Our starting design is a nanobody, modelled with its three binding loops against a mostly helical face of an Hpt domain-containing protein from the Terrabacteria group.

Target: MIVLDELKVVDVSFALDLIGGNDQIYHKVVAVFLENQSHLIEEIEKKLEEDMDEVRILVHTCKGISKNLGSVQLYEVSRLFEDAIIKRNHDLISRYFKQFSSIFSQVLKELKIIQMQNN

Starting nanobody: QVQLVESGGALVQPGGSLRLSCAASGFTVSRYVARWYRQAPGKEREWVAGMIGGVGLTSYEDSVKGRFTISRDDARNTVYLQMNSLKPEDTAVYYCNVLASRDYWGQGTQVTVSS

Computed backbone of the complex, before any changes:
């Protein structure tokens, strides 16, 4: 059995406070995110060399969802990454993409745990 | 009730050091994102440093990198900003911020770097 308070980057109580306590809405947000965003790192990797404006949009969208998932960590790393892209600072883009990827992967892992415990 | 209280701001000479503290109550800082901002006279508030809780990642604005260090004492629920090699352009009101369900802000502490 997995205890939700052992999660590192997703806080379910935080997310529920944000959306007024509705478990059903929260789990719907989680399910939609897992369905639509699981390939985001791969998509960004393809576009980093060719379409930095598209990468910015993808990261901005992830930032916009992050608090509703309960991940202020994903929100903050998305903000840093987007800012690096806006500035066209290639060293920061490379550094924050690595950090973004690490946190994003952990968020996916934790959201899958949350989804399993909903059953 | 969430509360952030900054302390440690002072007048120092160029090249000096200060340590700012941000004592938090009403929530556990280590689970969230702690940030320092500053606002110089006539300028907009700018991000200075951040620490992403849960994963322990730190980040810094370019002009302070290598001089400033953000840290945290979990037992005291307190965030610090160690500021070394201070310059006149570091003169500002420094604000503690915690990104949680909403942004929480302290009242600010004045740092003045002058001869």
């Amino acid at each position: 059995m997995i205890v939700l308070d052992e999660l590192k980057v997703v806080d379910v109580s935080f997310a529920l406070d944000l959306i007024g306590g509705n478990d059903q809405i929260y789990h719907k947000v989680v399910a939609v995110f897992l369905e639509n965003q699981s390939h985001l790192i791969e998509e960004i990797e393809k576009k980093l060399e060719e379409d930095m404006d598209e990468v910015r949009i993808l990261v901005h969208t992830c930032k916009g969802i992050s608090k509703n998932l309960g991940s202020v960590q994903l929100y903050e790393v998305s903000r840093l990454f987007e800012d690096a892209i806006i500035k066209r600072n290639h060293d920061l883009i490379s550094r924050y993409f690595k950090q973004f990827s690490s946190i994003f992967s952990q968020v996916l892992k934790e959201l899958k745990i949350i989804q399993m415990q909903n059953n | 009730q969430v509360q952030l209280v900054e302390s440690g701001g002072a007048l120092v000479q160029p090249g000096g050091s200060l340590r700012l503290s941000c004592a938090a109550s009403g929530f556990t800082v280590s689970r969230y994102v702690a940030r320092w901002y500053r606002q110089a006279p006539g300028k907009e508030r700018e991000w200075v440093a951040g620490m992403i809780g849960g994963v322990g990642l730190t980040s810094y604005e370019d002009s302070v990198k290598g001089r400033f260090t953000i840290s945290r004492d979990d037992a005291r629920n307190t965030v610090y900003l160690q500021m070394n090699s201070l310059k006149p352009e570091d003169t500002a009101v420094y604000y503690c911020n915690v990104l949680a369900s909403r942004d929480y802000w302290g009242q600010g502490t004045q740092v003045t770097v002058s001869s």

Numbering runs sequentially along each chain, with no antibody scheme. The nanobody's CDR1 reaches target Q73 and E76, CDR2 stretches from Q73 to I103, and CDR3 rests on F14, V72 and Y75. Framework W47 leans on target L80. All structures and binding outcomes here are computed, and none has been measured.

The binder with G56D, in CDR2, should bind more avidly than the starting design. Neither glycine nor aspartate holds a steady target contact, so the contacts leave this unexplained. The variant becomes the current lead.

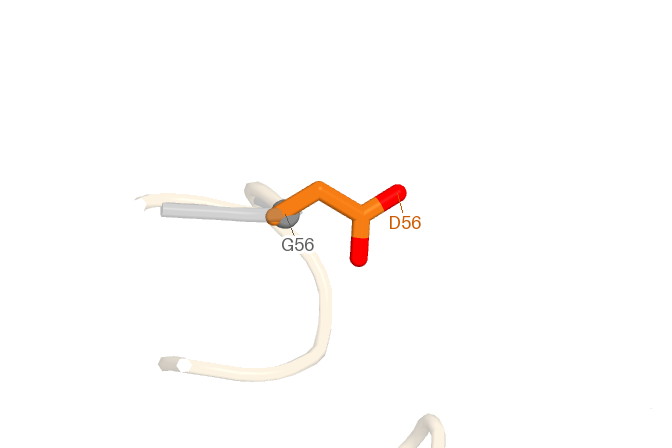
G56D has no target residue close enough to draw; close-ups show old side chains in gray, new ones in orange and target residues in blue. Here and below, any dashes link polar atoms that lie close in one sampled model; the text goes by what most predictions agree on, which may be fewer bonds.

Engineered into the current lead, T58P in CDR2 is predicted to roughly preserve binding. Threonine only grazes target Q99, and proline makes no lasting contact. Binder D62 gains a hydrogen bond to target N89 while binder L57 leaves I103, perhaps an even trade. We keep threonine.

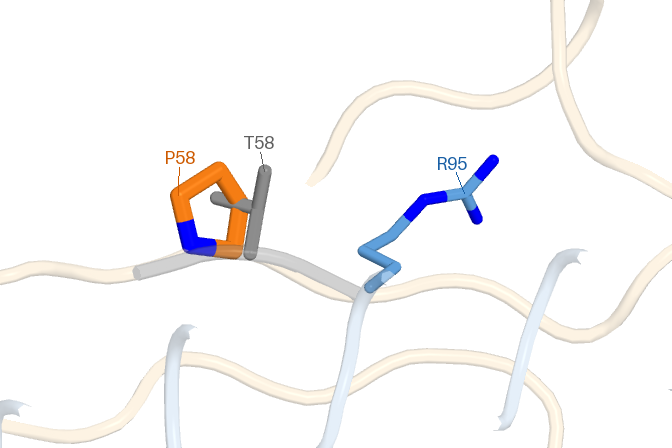
T58P, shown with target R95.

With R35S installed in CDR1, we expect a far inferior binder. Arginine forms a salt bridge with target E76, despite the like charge of target R79 nearby. Short, neutral serine hardly reaches E76, and binder R31 also loses a salt bridge to target D11. The lost charge pairing probably outweighs any relief from repulsion.

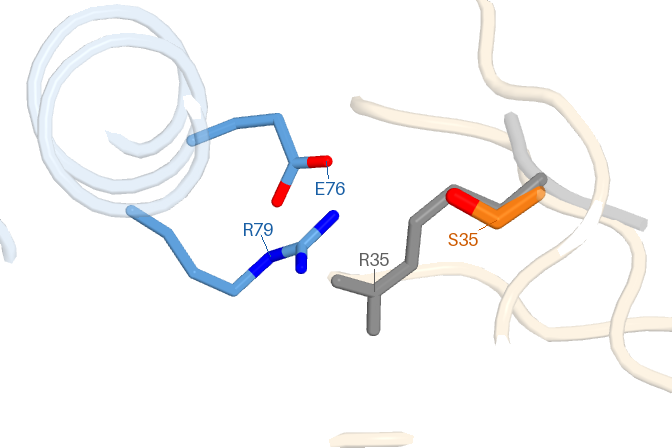
R35S, with target E76 and R79.

The variant with S59T, in CDR2, should bind more avidly than the current lead. Serine sits against target Y96, whereas threonine settles on L80, whose hydrocarbon side chain plausibly suits the added methyl. Binder R35 gains packing on E76, though I52 and L57 lose contact with target V77 and I103, respectively. We carry this swap forward.

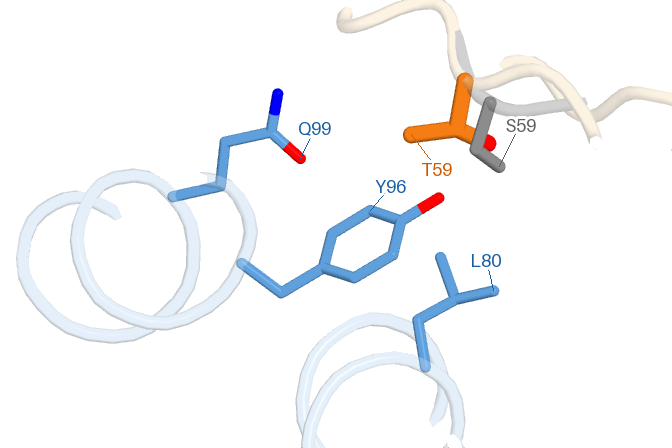
S59T, with target L80, Y96 and Q99.

The CDR1 swap R31Y is predicted to loosen binding sharply. Both residues hydrogen-bond to target Q73 through their backbone, so the contacts don't explain the drop. Arginine's charge may matter near target D11, its salt-bridge partner in an earlier model.

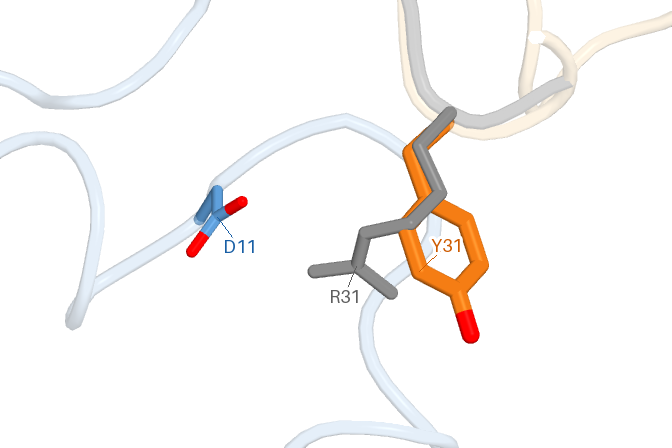
R31Y, with target D11.

With T59S in CDR2 and A100L in CDR3, the modelled binder is far inferior. Serine returns from target L80 to Y96, undoing the contact changes that came with threonine. Leucine, like alanine, merely brushes target F14, K67 and V72. The reversal probably contributes, but leucine's share is not isolated.

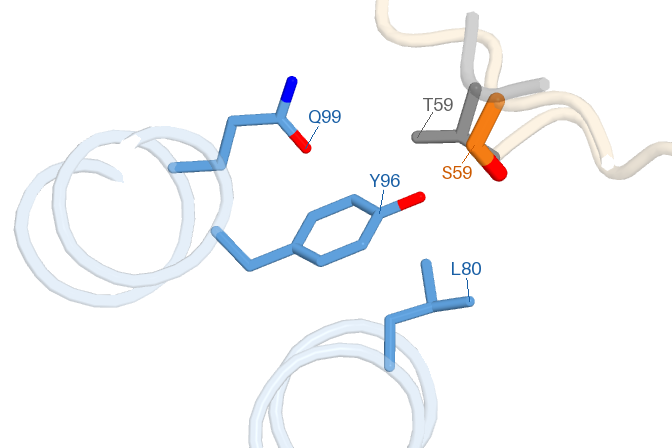
T59S, with target L80, Y96 and Q99.

The binder with G54L, in CDR2, should bind far less avidly. Glycine scarcely meets target K8, while leucine lies against V9, I103 and Q106 and hydrogen-bonds to Q73 through its backbone. But the pose shifts. CDR1 gains contacts with target V10, D11 and Q73, while binder R35 loses its packing on E76 and W47 leaves L80. The new contacts apparently cannot repay that displacement.

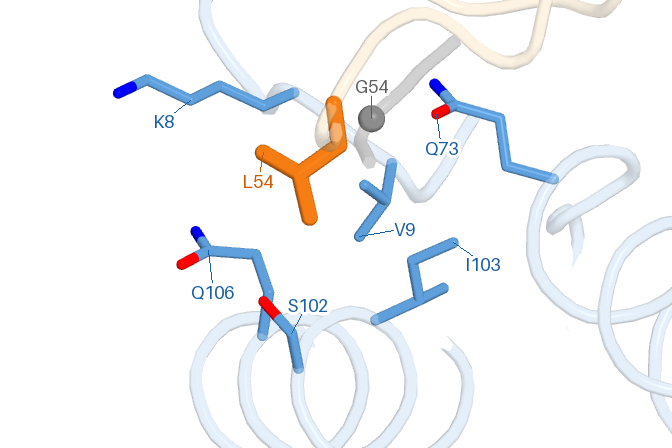
G54L, with the old binder laid onto the new pose, beside target K8, V9, Q73, S102, I103 and Q106.

Next door, V55W loosens predicted binding. Valine touches target I103, and tryptophan extends to V9, S102 and Q106 as well. Meanwhile, binder R35 and I52 lose their packing on E76 and I103, respectively, suggesting that the large ring disturbs the surrounding fit.

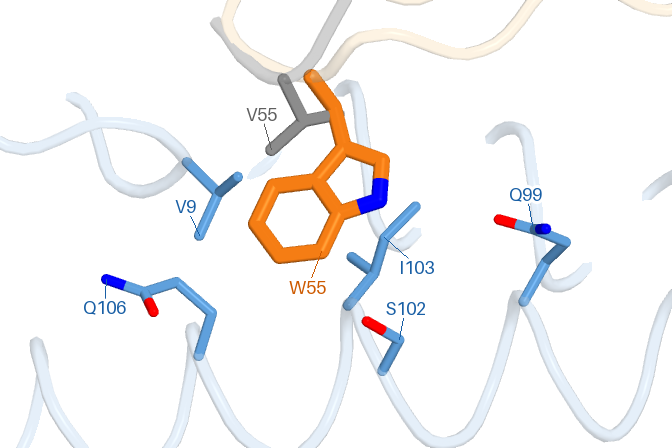
V55W, with target V9, Q99, S102, I103 and Q106.

With L57M installed in CDR2, we expect a roughly equivalent binder. Flexible methionine keeps leucine's contact with target Q99 and reaches I103, but binder V55 lets go of I103. One hydrophobic contact seems to replace another, and leucine stays.

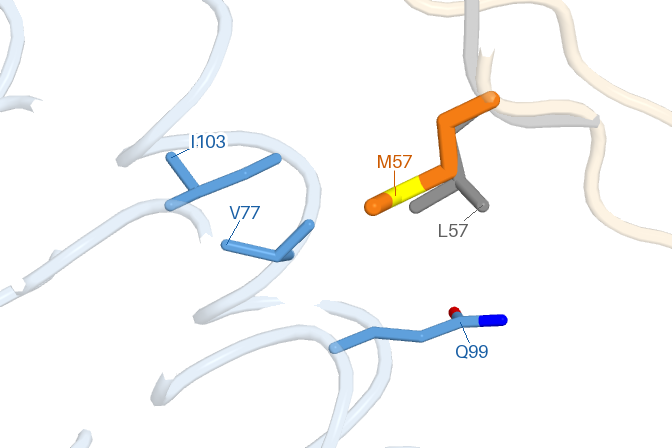
L57M, with target V77, Q99 and I103.

The variant with G54D should bind far less avidly than the current lead. Aspartate only skims target K8 and Q73, making no salt bridge, and binder G53 loses its backbone hydrogen bond to Q73. As with leucine, a side chain here may disturb a turn that needs glycine's flexibility.

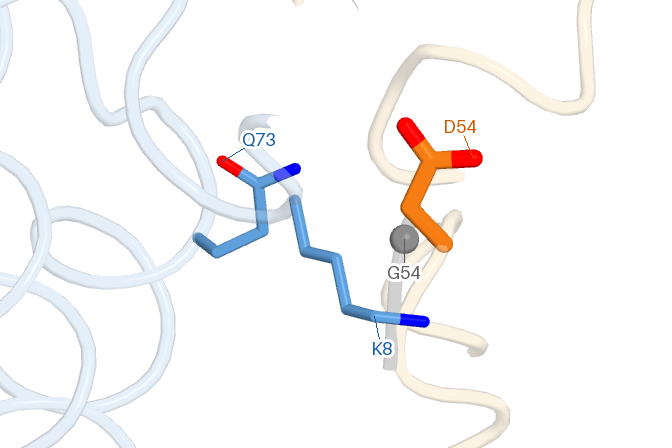
G54D, with target K8 and Q73.

Engineered into the current lead, R31G greatly loosens modelled binding. The backbone hydrogen bond to target Q73 disappears, leaving faint contact with V72 and Q73, and binder I52 slips off I103. Since tyrosine keeps that bond and also fares badly, arginine's side chain probably contributes something itself.

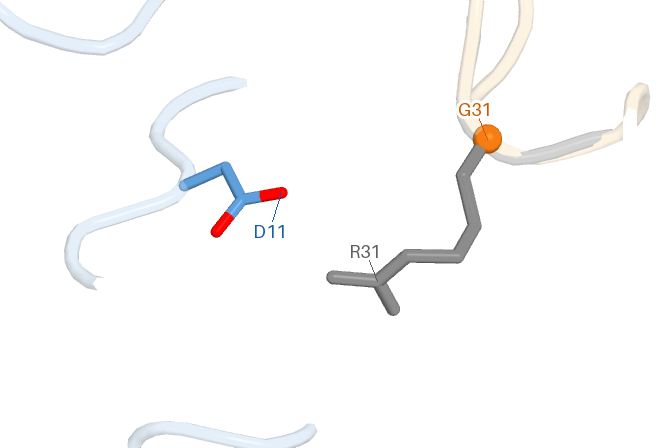
R31G, with target D11.

With L99F installed in CDR3, the binder is predicted to be inferior. Phenylalanine retains leucine's packing on target V72 and Y75 and adds K67, but binder R35 and I52 lose their packing on E76 and I103. The rigid ring may fit this hydrophobic patch at the expense of contacts elsewhere.

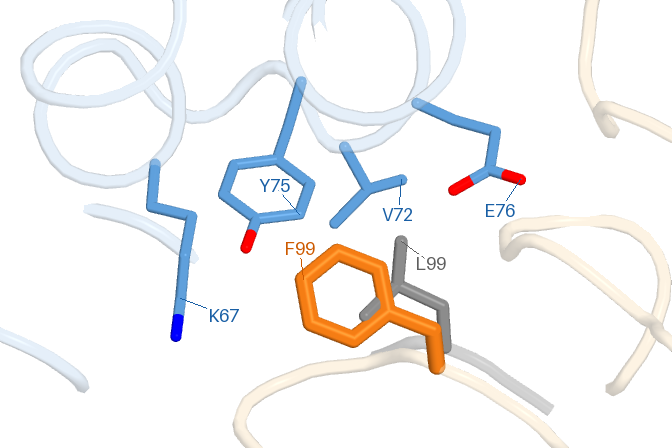
L99F, with target K67, V72, Y75 and E76.

The binder with G53L in CDR2 and L99Y in CDR3 should bind far less avidly. In the current lead, G53 hydrogen-bonds to target Q73 and L99 covers V72 and Y75. The variant cannot be placed reliably on the target. Added bulk at either site could be responsible.

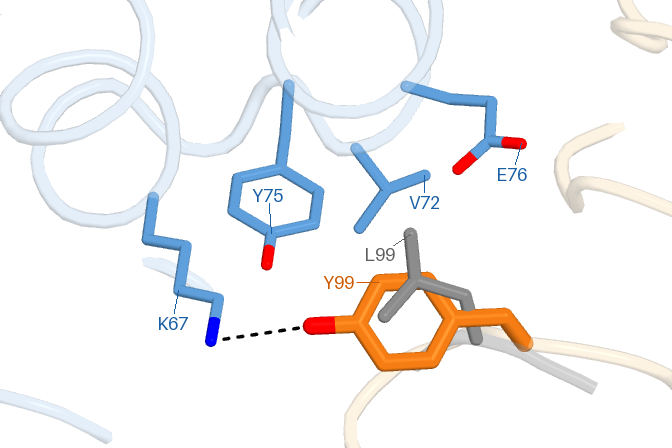
L99Y, with target K67, V72, Y75 and E76.

The swap G54S is predicted to loosen binding severely. Where glycine just grazes target K8, serine bonds to Q73 through both backbone and side chain. Yet the pose shifts as it does with leucine, gaining CDR1 contacts and losing packing on target E76 and L80. Even a small side chain seems too much for this turn.

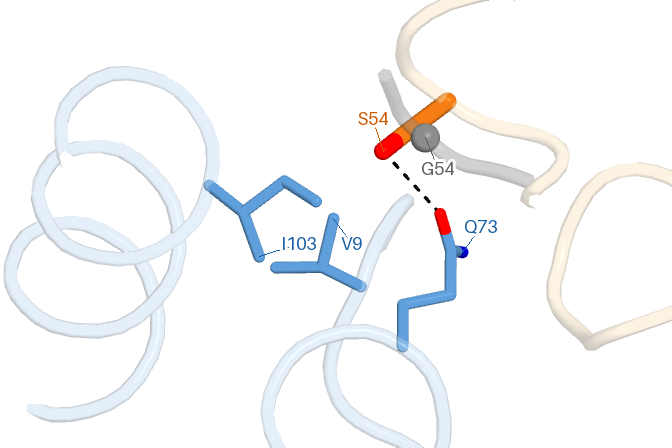
G54S, with the old binder laid onto the new pose, beside target V9, Q73 and I103.

With R35L installed, we expect a far inferior binder. Arginine both packs against target E76 and pairs with its charge, and with leucine the model finds no dependable pose. Taken with serine, this suggests that the position needs arginine's reach and positive charge.

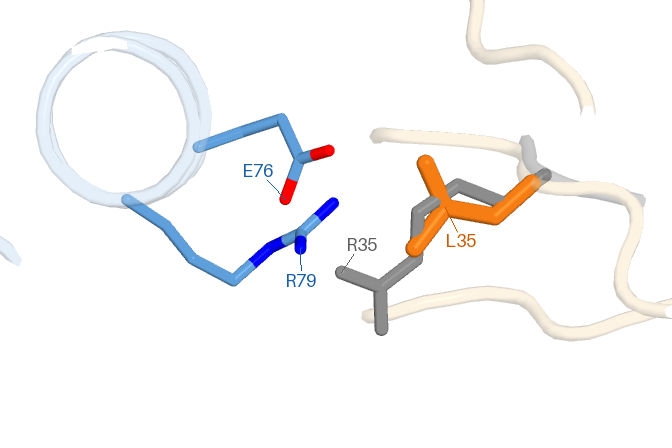
R35L, with the variant laid onto the earlier design's pose, beside target E76 and R79.

The variant with Y32P in CDR1 and L99S in CDR3 should bind far less avidly. Y32 rests on target F14 and L99 on V72 and Y75, but after the swaps the placement is too uncertain to read contacts. Proline may distort its loop and serine gives up hydrophobic surface, though we cannot separate their effects.

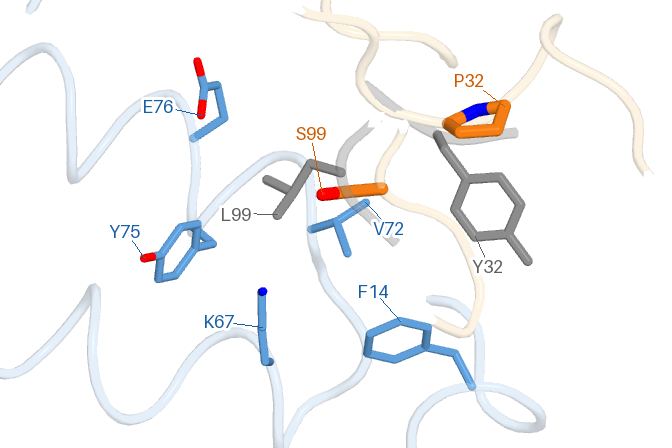
Y32P and L99S, with target F14, K67, V72, Y75 and E76.

Engineered in together, A34V in CDR1 and A100K in CDR3 tighten predicted binding. Position 34 has no steady target contact before or after. Alanine 100 lightly touches target F14, K67 and V72, whereas lysine hydrogen-bonds to K67 through its backbone; binder I52 leaves I103. The new bond may help, or valine may support the nanobody's fold, but neither swap is isolated. We keep both.

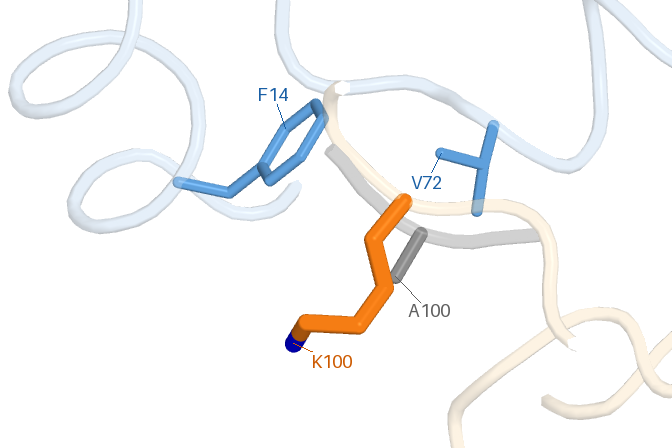
A100K, with target F14 and V72.

That variant is the best overall, carrying A34V, G56D, S59T and A100K. It has a confidently modelled interface and is predicted to bind far better than the starting design.

Final nanobody: QVQLVESGGALVQPGGSLRLSCAASGFTVSRYVVRWYRQAPGKEREWVAGMIGGVDLTTYEDSVKGRFTISRDDARNTVYLQMNSLKPEDTAVYYCNVLKSRDYWGQGTQVTVSS

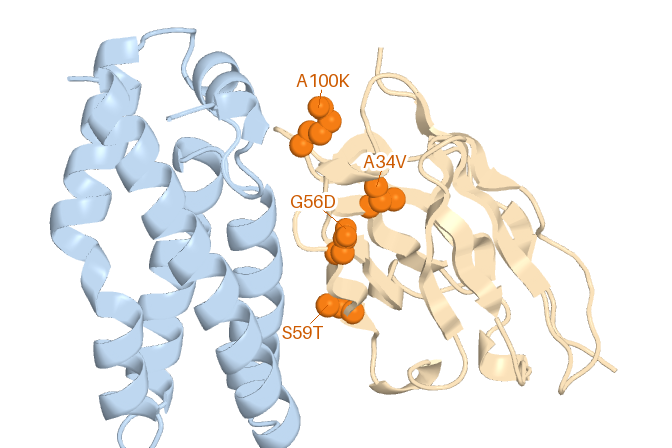
The final complex, with the target pale blue, the binder pale orange and side chains that differ from the start as orange spheres.

So what does this target want? The predictions favor arginine at binder position 35, paired with target E76, and arginine at 31, near D11. They favor backbone hydrogen bonds from binder 31 and 53 to target Q73, and glycine at 54. For packing, they favor moderately sized side chains: leucine at 99 on target V72 and Y75, valine at 55 on I103, leucine or methionine at 57 on Q99, and threonine at 59 beside W47 on L80. Aspartate at 56 is favored for unclear reasons, and V34 with K100 as a pair.

They argue against replacing either arginine with the neutral residues tried, placing bulky rings at 55 or 99, or adding a side chain at 54. On this surface, extra contacts often come with weaker predicted binding when the existing fit is disturbed.